# Minibinder mutations against a Nannocystis DUF3606 domain-containing protein

The target was a DUF3606 domain-containing protein from Nannocystis.

Target sequence: MTAAKKIRGPHDPKKIDLNHDWELDYWTRELGVTELELREAIRSVGTNDTERVRKHLMGARPEQIITRSA

Starting binder sequence: SLFFLDFFEDKNFKNKRERRRVIRMMIRILFRIRRYLRRLFRNAKDPKKRAALRRAIRLADFLIDYARRHDDVRAVLRLLREFIEYIRRIIRSN

Folding the sequences together gives this model.
Amino acid sequence: MTAAKKIRGPHDPKKIDLNHDWELDYWTRELGVTELELREAIRSVGTNDTERVRKHLMGARPEQIITRSA
Amino acid sequence: SLFFLDFFEDKNFKNKRERRRVIRMMIRILFRIRRYLRRLFRNAKDPKKRAALRRAIRLADFLIDYARRHDDVRAVLRLLREFIEYIRRIIRSN
Repeated sequence: MTAAKKIRGPHDPKKIDLNHDWELDYWTRELGVTELELREAIRSVGTNDTERVRKHLMGARPEQIITRSA
Repeated sequence: SLFFLDFFEDKNFKNKRERRRVIRMMIRILFRIRRYLRRLFRNAKDPKKRAALRRAIRLADFLIDYARRHDDVRAVLRLLREFIEYIRRIIRSN
């Protein structure tokens, strides 16, 4: 894997804030959705909690199963 | 394509009254689009197409509400362009 240069990360990864362009860039890329879809999802679940929004978005699309070895 | 959207992209909207006027115009466009999508939904029989149209109607409802609550012409315009492109993909994928 080419070491992709990290985009500026959120201060709190547990909360989705979309106040700045770099936040929009980060979250749309991280979650694989458009800005419109993301803003609608946050409104639909009633919270900006990352995991709740992610679960809502994955319910509209097939979820990828990622297994980790510990 | 919506030529007037390109016209507004370059304008400086420091006057709040002018911003509200432009946003109301975009809301009227959204109402027309939503009416069209509702008609397509009533006539569609394919479950996949119906689900896509239902989602498009939800996005329209959200964007109308967003535009009513925000005074940022650039943000509303950006989302409207995104929405129009989303609709184009639905219409092309029969």

Every gain, loss and neutral result below, like every structure, was computed rather than measured.

Mutant 1. Logged N15->T in the binder. Predicted affinity for the target: about the same. This loop position made no lasting contact with the target as either asparagine or threonine, which probably explains why exchanging one small polar side chain for another mattered so little. The starting design remained the parent.

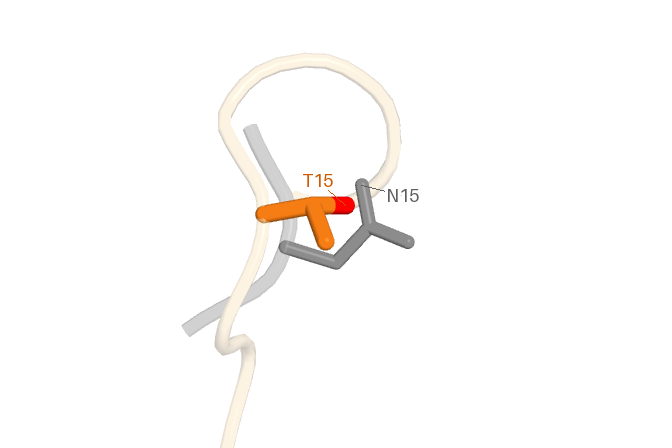
N15->T, with no target residue near enough to draw; close-ups show the old side chain in gray, the new one in orange and target residues in blue. In every panel, a dashed line is a polar contact in that particular model; the text counts only contacts that most of the models share.

Mutant 2. Swapping in D65->I and Y66->W left a much weaker predicted binder. In the parent, D65 on helix 3 formed a salt bridge with target R43, while Y66 only grazed target R39. The mutant could not be placed reliably on the target. Isoleucine cannot pair with a charge, and tryptophan needs more room, but their effects could not be separated. Both were dropped.

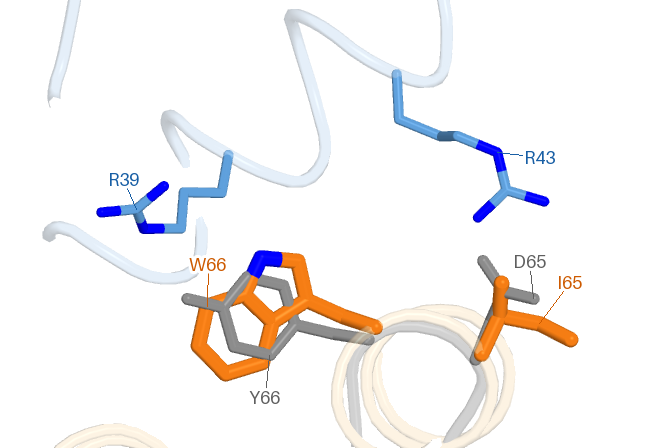
D65->I and Y66->W, overlaid on the parent's pose, with target R39 and R43.

Mutant 3. Due to E82->Q, the modelled interaction was reinforced. E82 on helix 4 had hydrogen-bonded to target T34 and to the backbone of target E35 and L36, but it also held a negative charge close to E35. Q82 gave up the T34 contacts, kept both backbone bonds and packed against E35 and L36. The gain likely came from removing the repulsion while preserving the side chain's length and hydrogen bonding. This mutant became the parent.

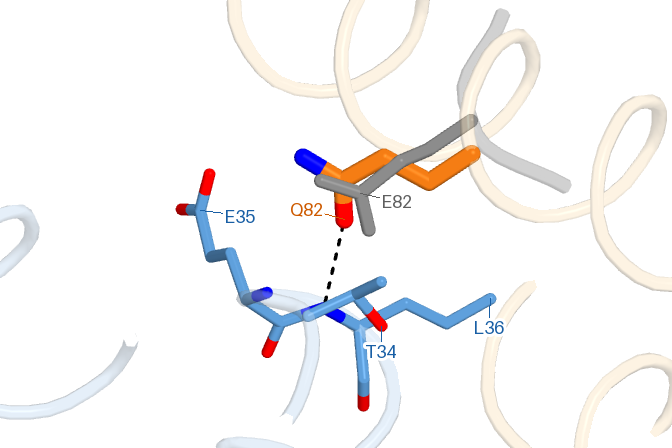
E82->Q with target T34, E35 and L36.

Mutant 4. The Y66->H and R78->I substitutions sharply reduced predicted affinity. R78 on helix 4 had formed a salt bridge with target E35, despite lying near the positive charge of target R39, and Y66 had only brushed R39. No dependable bound structure emerged. Losing the salt bridge was a plausible cause, although the histidine may have contributed. Neither mutation was kept.

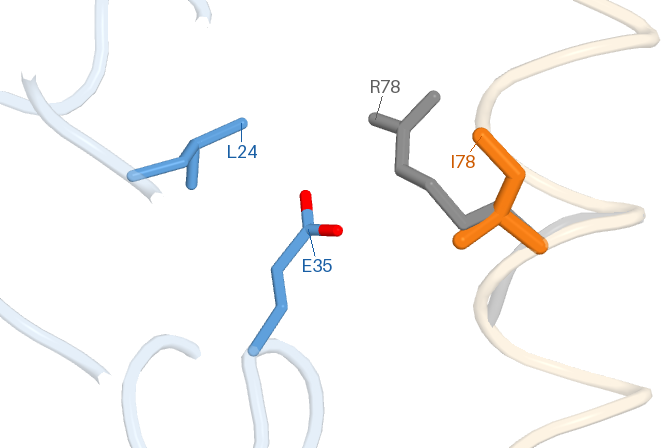
R78->I, overlaid on the parent's pose, with target L24 and E35.

Mutant 5. For L63->I, predicted binding was lower. L63 on helix 3 made only light contact with target L36 in the parent, whereas I63 packed against it. Binder Q82 also traded its hydrogen bond to the backbone of target E35 for a different bond to that residue. The contacts did not clearly explain the decline, though a beta-branched side chain may have suited the helix less well. Leucine was retained.

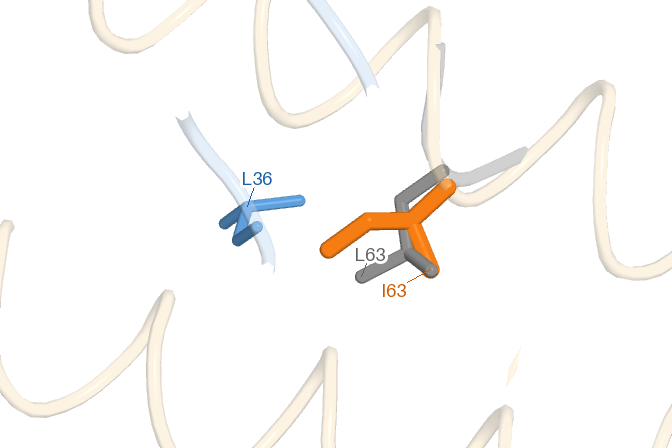
L63->I with target L36, the parent overlaid on the new pose.

Mutant 6. Logged F62->D. Predicted affinity for the target: greatly worsened. F62 on helix 3 had packed against target L36, R39, E40 and R43, where a flat ring could cover the leucine and the nonpolar stems of the charged residues. With aspartate, the binding geometry became uncertain. A short, charged group presumably could not replace that surface, even with two arginines nearby. The parent was unchanged.

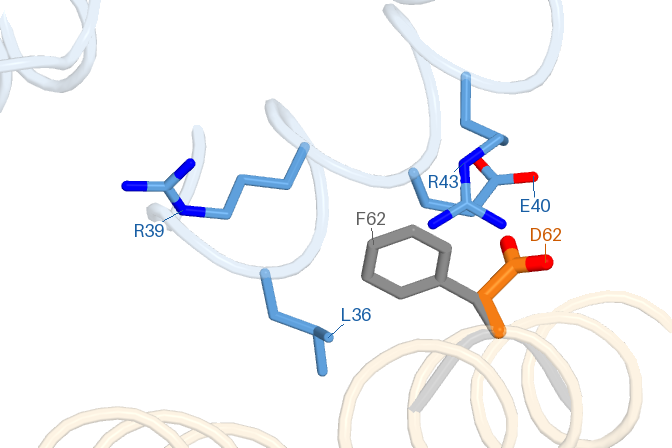
F62->D, overlaid on the parent's pose, with target L36, R39, E40 and R43.

Mutant 7. Swapping in R78->A gave a weaker predicted binder. Alanine made no persistent target contact, so both the salt bridge to target E35 and the unfavorable proximity to target R39 disappeared. Binder Q82 picked up a hydrogen bond to E35, which apparently did not compensate. The result suggested that the salt bridge was worth more than the repulsion cost, and R78 stayed.

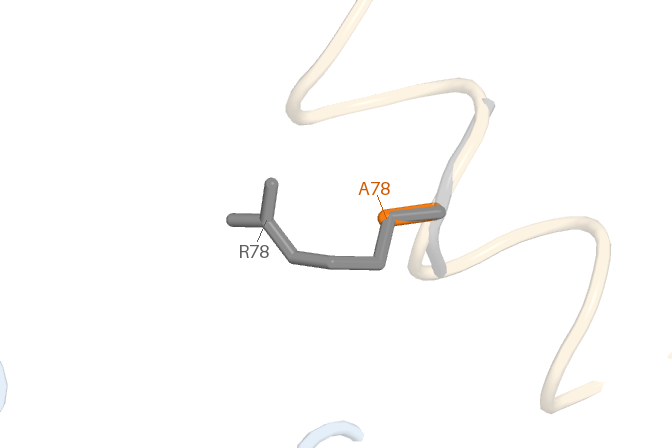
R78->A, the parent overlaid on the new pose, with no target residue in drawing range.

Mutant 8. Due to F62->W and F83->H, the modelled interaction was severely undermined. Both phenylalanines had packed on target L36, F62 from helix 3 and F83 from helix 4. The mutant had no trustworthy placement on the target. A larger ring on one side and a more polar ring on the other may have spoiled the hydrophobic enclosure of L36, but neither could be blamed individually. The pair was discarded.

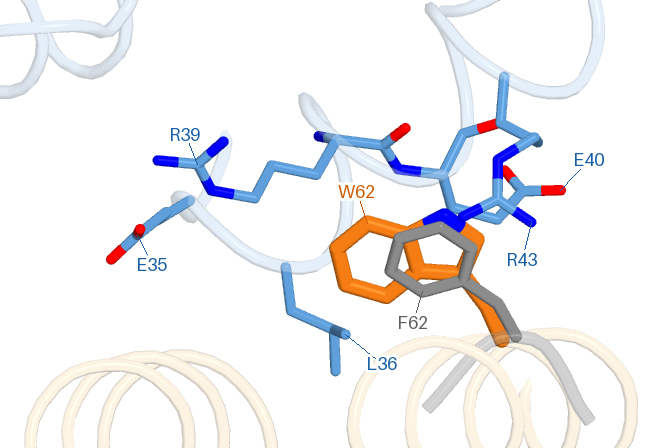
F62->W, overlaid on the parent's pose, with target E35, L36, R39, E40 and R43.

Mutant 9. The R55->K and Y86->F substitutions enhanced predicted affinity. On helix 3, K55 preserved the salt bridge that R55 had made with target E37 and added packing against it. On helix 4, Y86 had skimmed target E37, and F86, lacking the hydroxyl, lightly touched both E37 and target I65. A closer fit around E37 may have helped, but the credit could not be divided. Both mutations passed into the new parent.

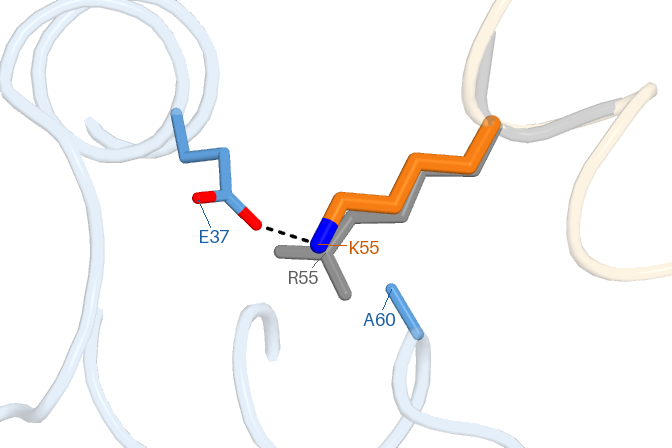
R55->K with target E37 and A60, the parent overlaid on the new pose.

Mutant 10. For A51->V with F62->N, predicted binding was far lower. A51 on helix 3 had rested against target P62, and binder F62 had covered target L36, R39, E40 and R43. The mutant's position on the target was unreliable. Asparagine probably lacked the ring's packing surface, much as aspartate had, while the effect of the bulkier valine remained unknown. Neither was carried forward.

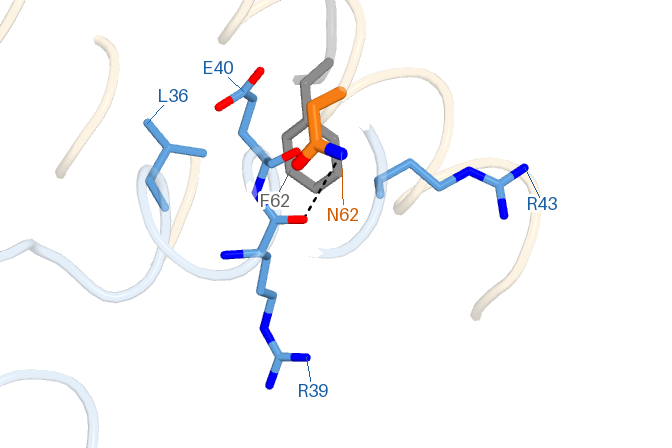
F62->N with target L36, R39, E40 and R43.

Mutant 11. Logged F62->L. Predicted affinity for the target: much worse. Leucine kept the position hydrophobic, yet no convincing complex was obtained. Hydrophobicity alone therefore seemed insufficient, and spanning the target from L36 to R43 probably took the reach and flat face of phenylalanine. The parent kept F62.

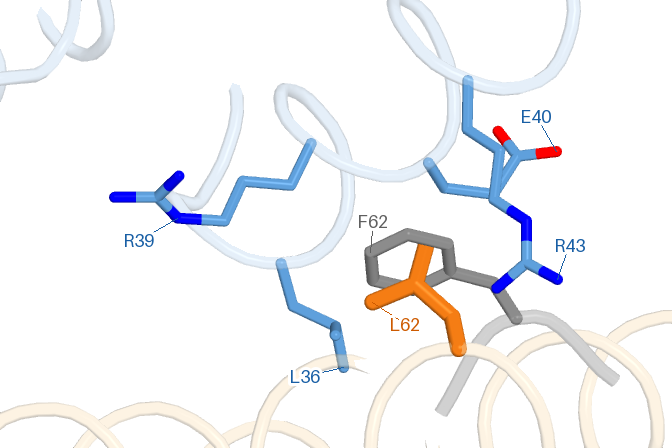
F62->L with target L36, R39, E40 and R43.

Mutant 12. Swapping in F62->R left a far weaker predicted binder. Arginine could in principle pair with target E40, but it would also bring positive charge near target R39 and R43 and give up the ring's packing on target L36. These were inferences, since the mutant had no well-defined binding mode. It was set aside.

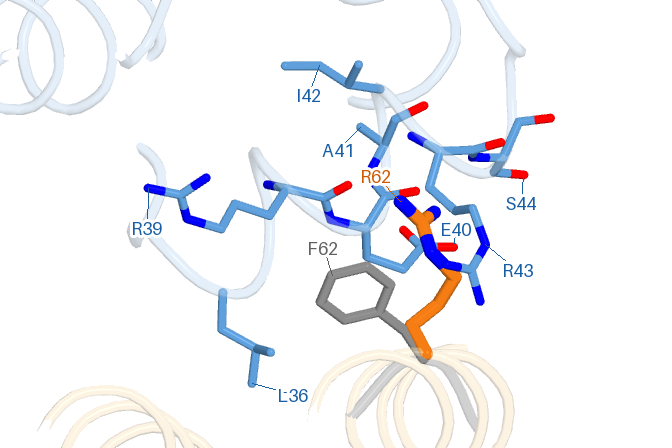
F62->R, overlaid on the parent's pose, with target L36 and R39 through S44.

Mutant 13. With K48->R, the modelled interaction was essentially undisturbed. K48 on helix 3 had both packed against target E63 and formed a salt bridge with it, whereas R48 kept only the packing. That outlying charge pair apparently contributed little. The parent stayed as it was.

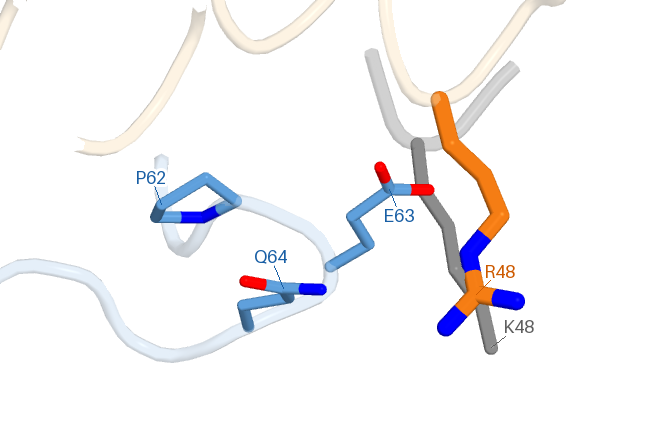
K48->R with target P62, E63 and Q64.

Mutant 14. The F62->Q substitution greatly reduced predicted affinity. The parent's contacts with target L36, R39, E40 and R43 gave way to an arrangement too uncertain to interpret. Glutamine is uncharged and longer than asparagine, but it too lacks a broad nonpolar face, which again pointed to a need for the ring. It was not adopted.

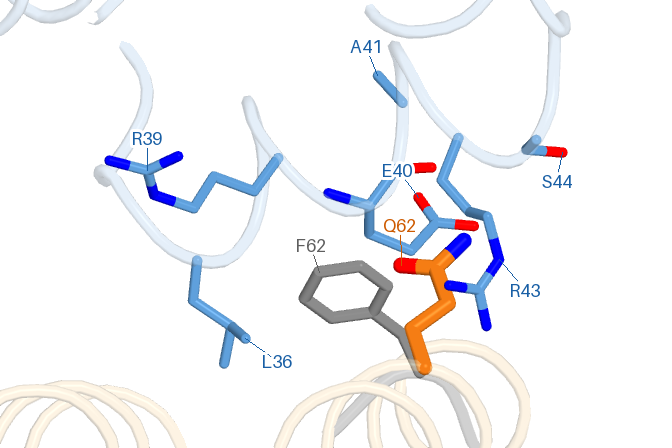
F62->Q, overlaid on the parent's pose, with target L36, R39, E40, A41, R43 and S44.

Mutant 15. For K55->R with Q82->N, predicted binding was lower. The restored R55 kept the salt bridge to target E37 but no longer packed on it, and instead lay against target R61, a like charge. N82 kept the backbone hydrogen bonds to target E35 and L36 and the packing on L36, and added contact with target T34. Elsewhere, binder R58 lost its salt bridge to target E40. That loss and the repulsion may explain the decline, though neither mutation was isolated. K55 and Q82 were retained.

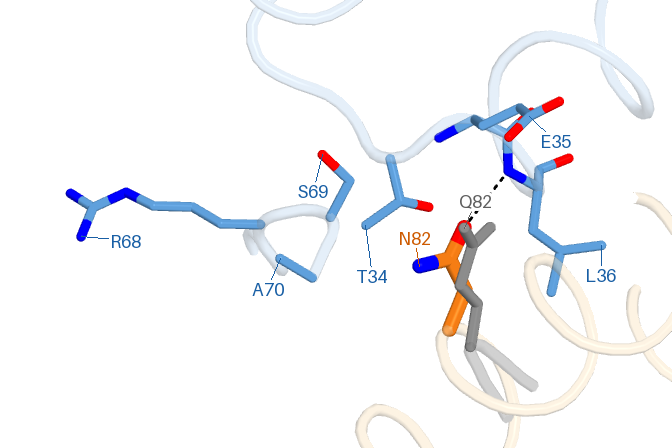
Q82->N with target T34, E35, L36, R68, S69 and A70.

Mutant 16. Logged R78->Y. Predicted affinity for the target: markedly worsened. Tyrosine could not reproduce the salt bridge to target E35, and the mutant could not be positioned with any certainty. Alanine had also removed the charge at a smaller predicted cost, so the rigid ring may have added a poor fit. R78 remained in the parent.

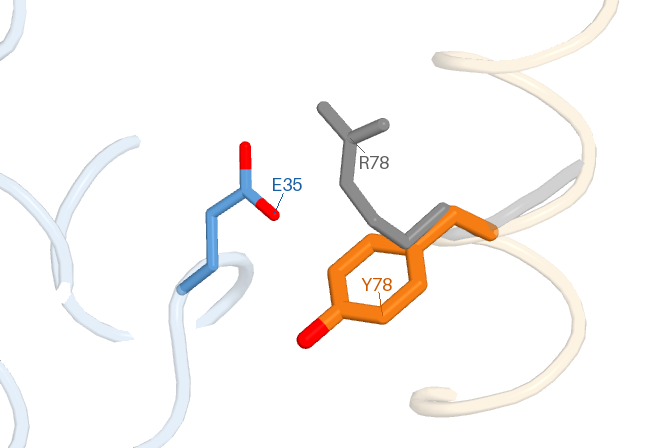
R78->Y, overlaid on the parent's pose, with target E35.

Mutant 17. Swapping in L79->M gave a stronger predicted binder. L79 on helix 4 had packed on target E35 and L36, and M79 kept both contacts while also reaching target R39. Binder Y66 now packed on R39 too, although binder Q82 lost its packing on L36. The longer, flexible methionine probably filled the space beside R39 more fully. The mutation was kept.

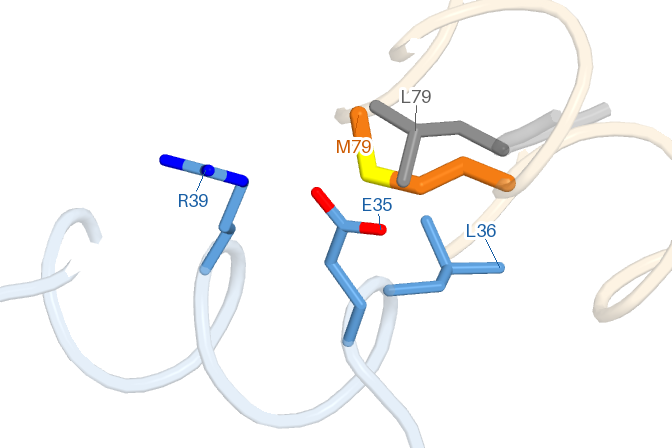
L79->M with target E35, L36 and R39.

Mutant 17 was the best design overall. It carried R55->K, L79->M, E82->Q and Y86->F, and was predicted to bind far better than the starting design, with a well-defined interface.

Final binder sequence: SLFFLDFFEDKNFKNKRERRRVIRMMIRILFRIRRYLRRLFRNAKDPKKRAALRKAIRLADFLIDYARRHDDVRAVLRMLRQFIEFIRRIIRSN

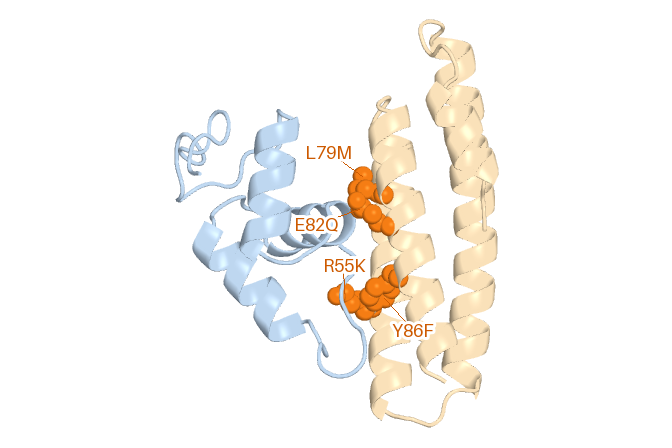
The final complex, with the target in pale blue, the binder in pale orange and the side chains that differ from the start as orange spheres.

The predictions favored a hydrophobic center around target L36, built from binder L59, F62 and L63 on helix 3 and M79 and F83 on helix 4. Position 62 appeared to need phenylalanine, since every replacement tried, alone or paired, fared much worse. Leucine was preferred to isoleucine at 63, and methionine to leucine at 79, where it joined binder Y66 against target R39.

Around that center, the favored design paired opposite charges: binder K55 with target E37, R58 with target E40, D65 with target R43 and R78 with target E35. Only the last of these was tested by single mutations. At binder position 82, the predictions favored a neutral glutamine that hydrogen-bonded to the backbone of target E35 and L36. Binder K55 and F86 were favored as a pair, while positions 15 and 48 tolerated the conservative changes tried. By these predictions, the things to avoid were replacing the F62 ring, removing the positive charge at 78 and placing an acidic side chain at 82, next to target E35.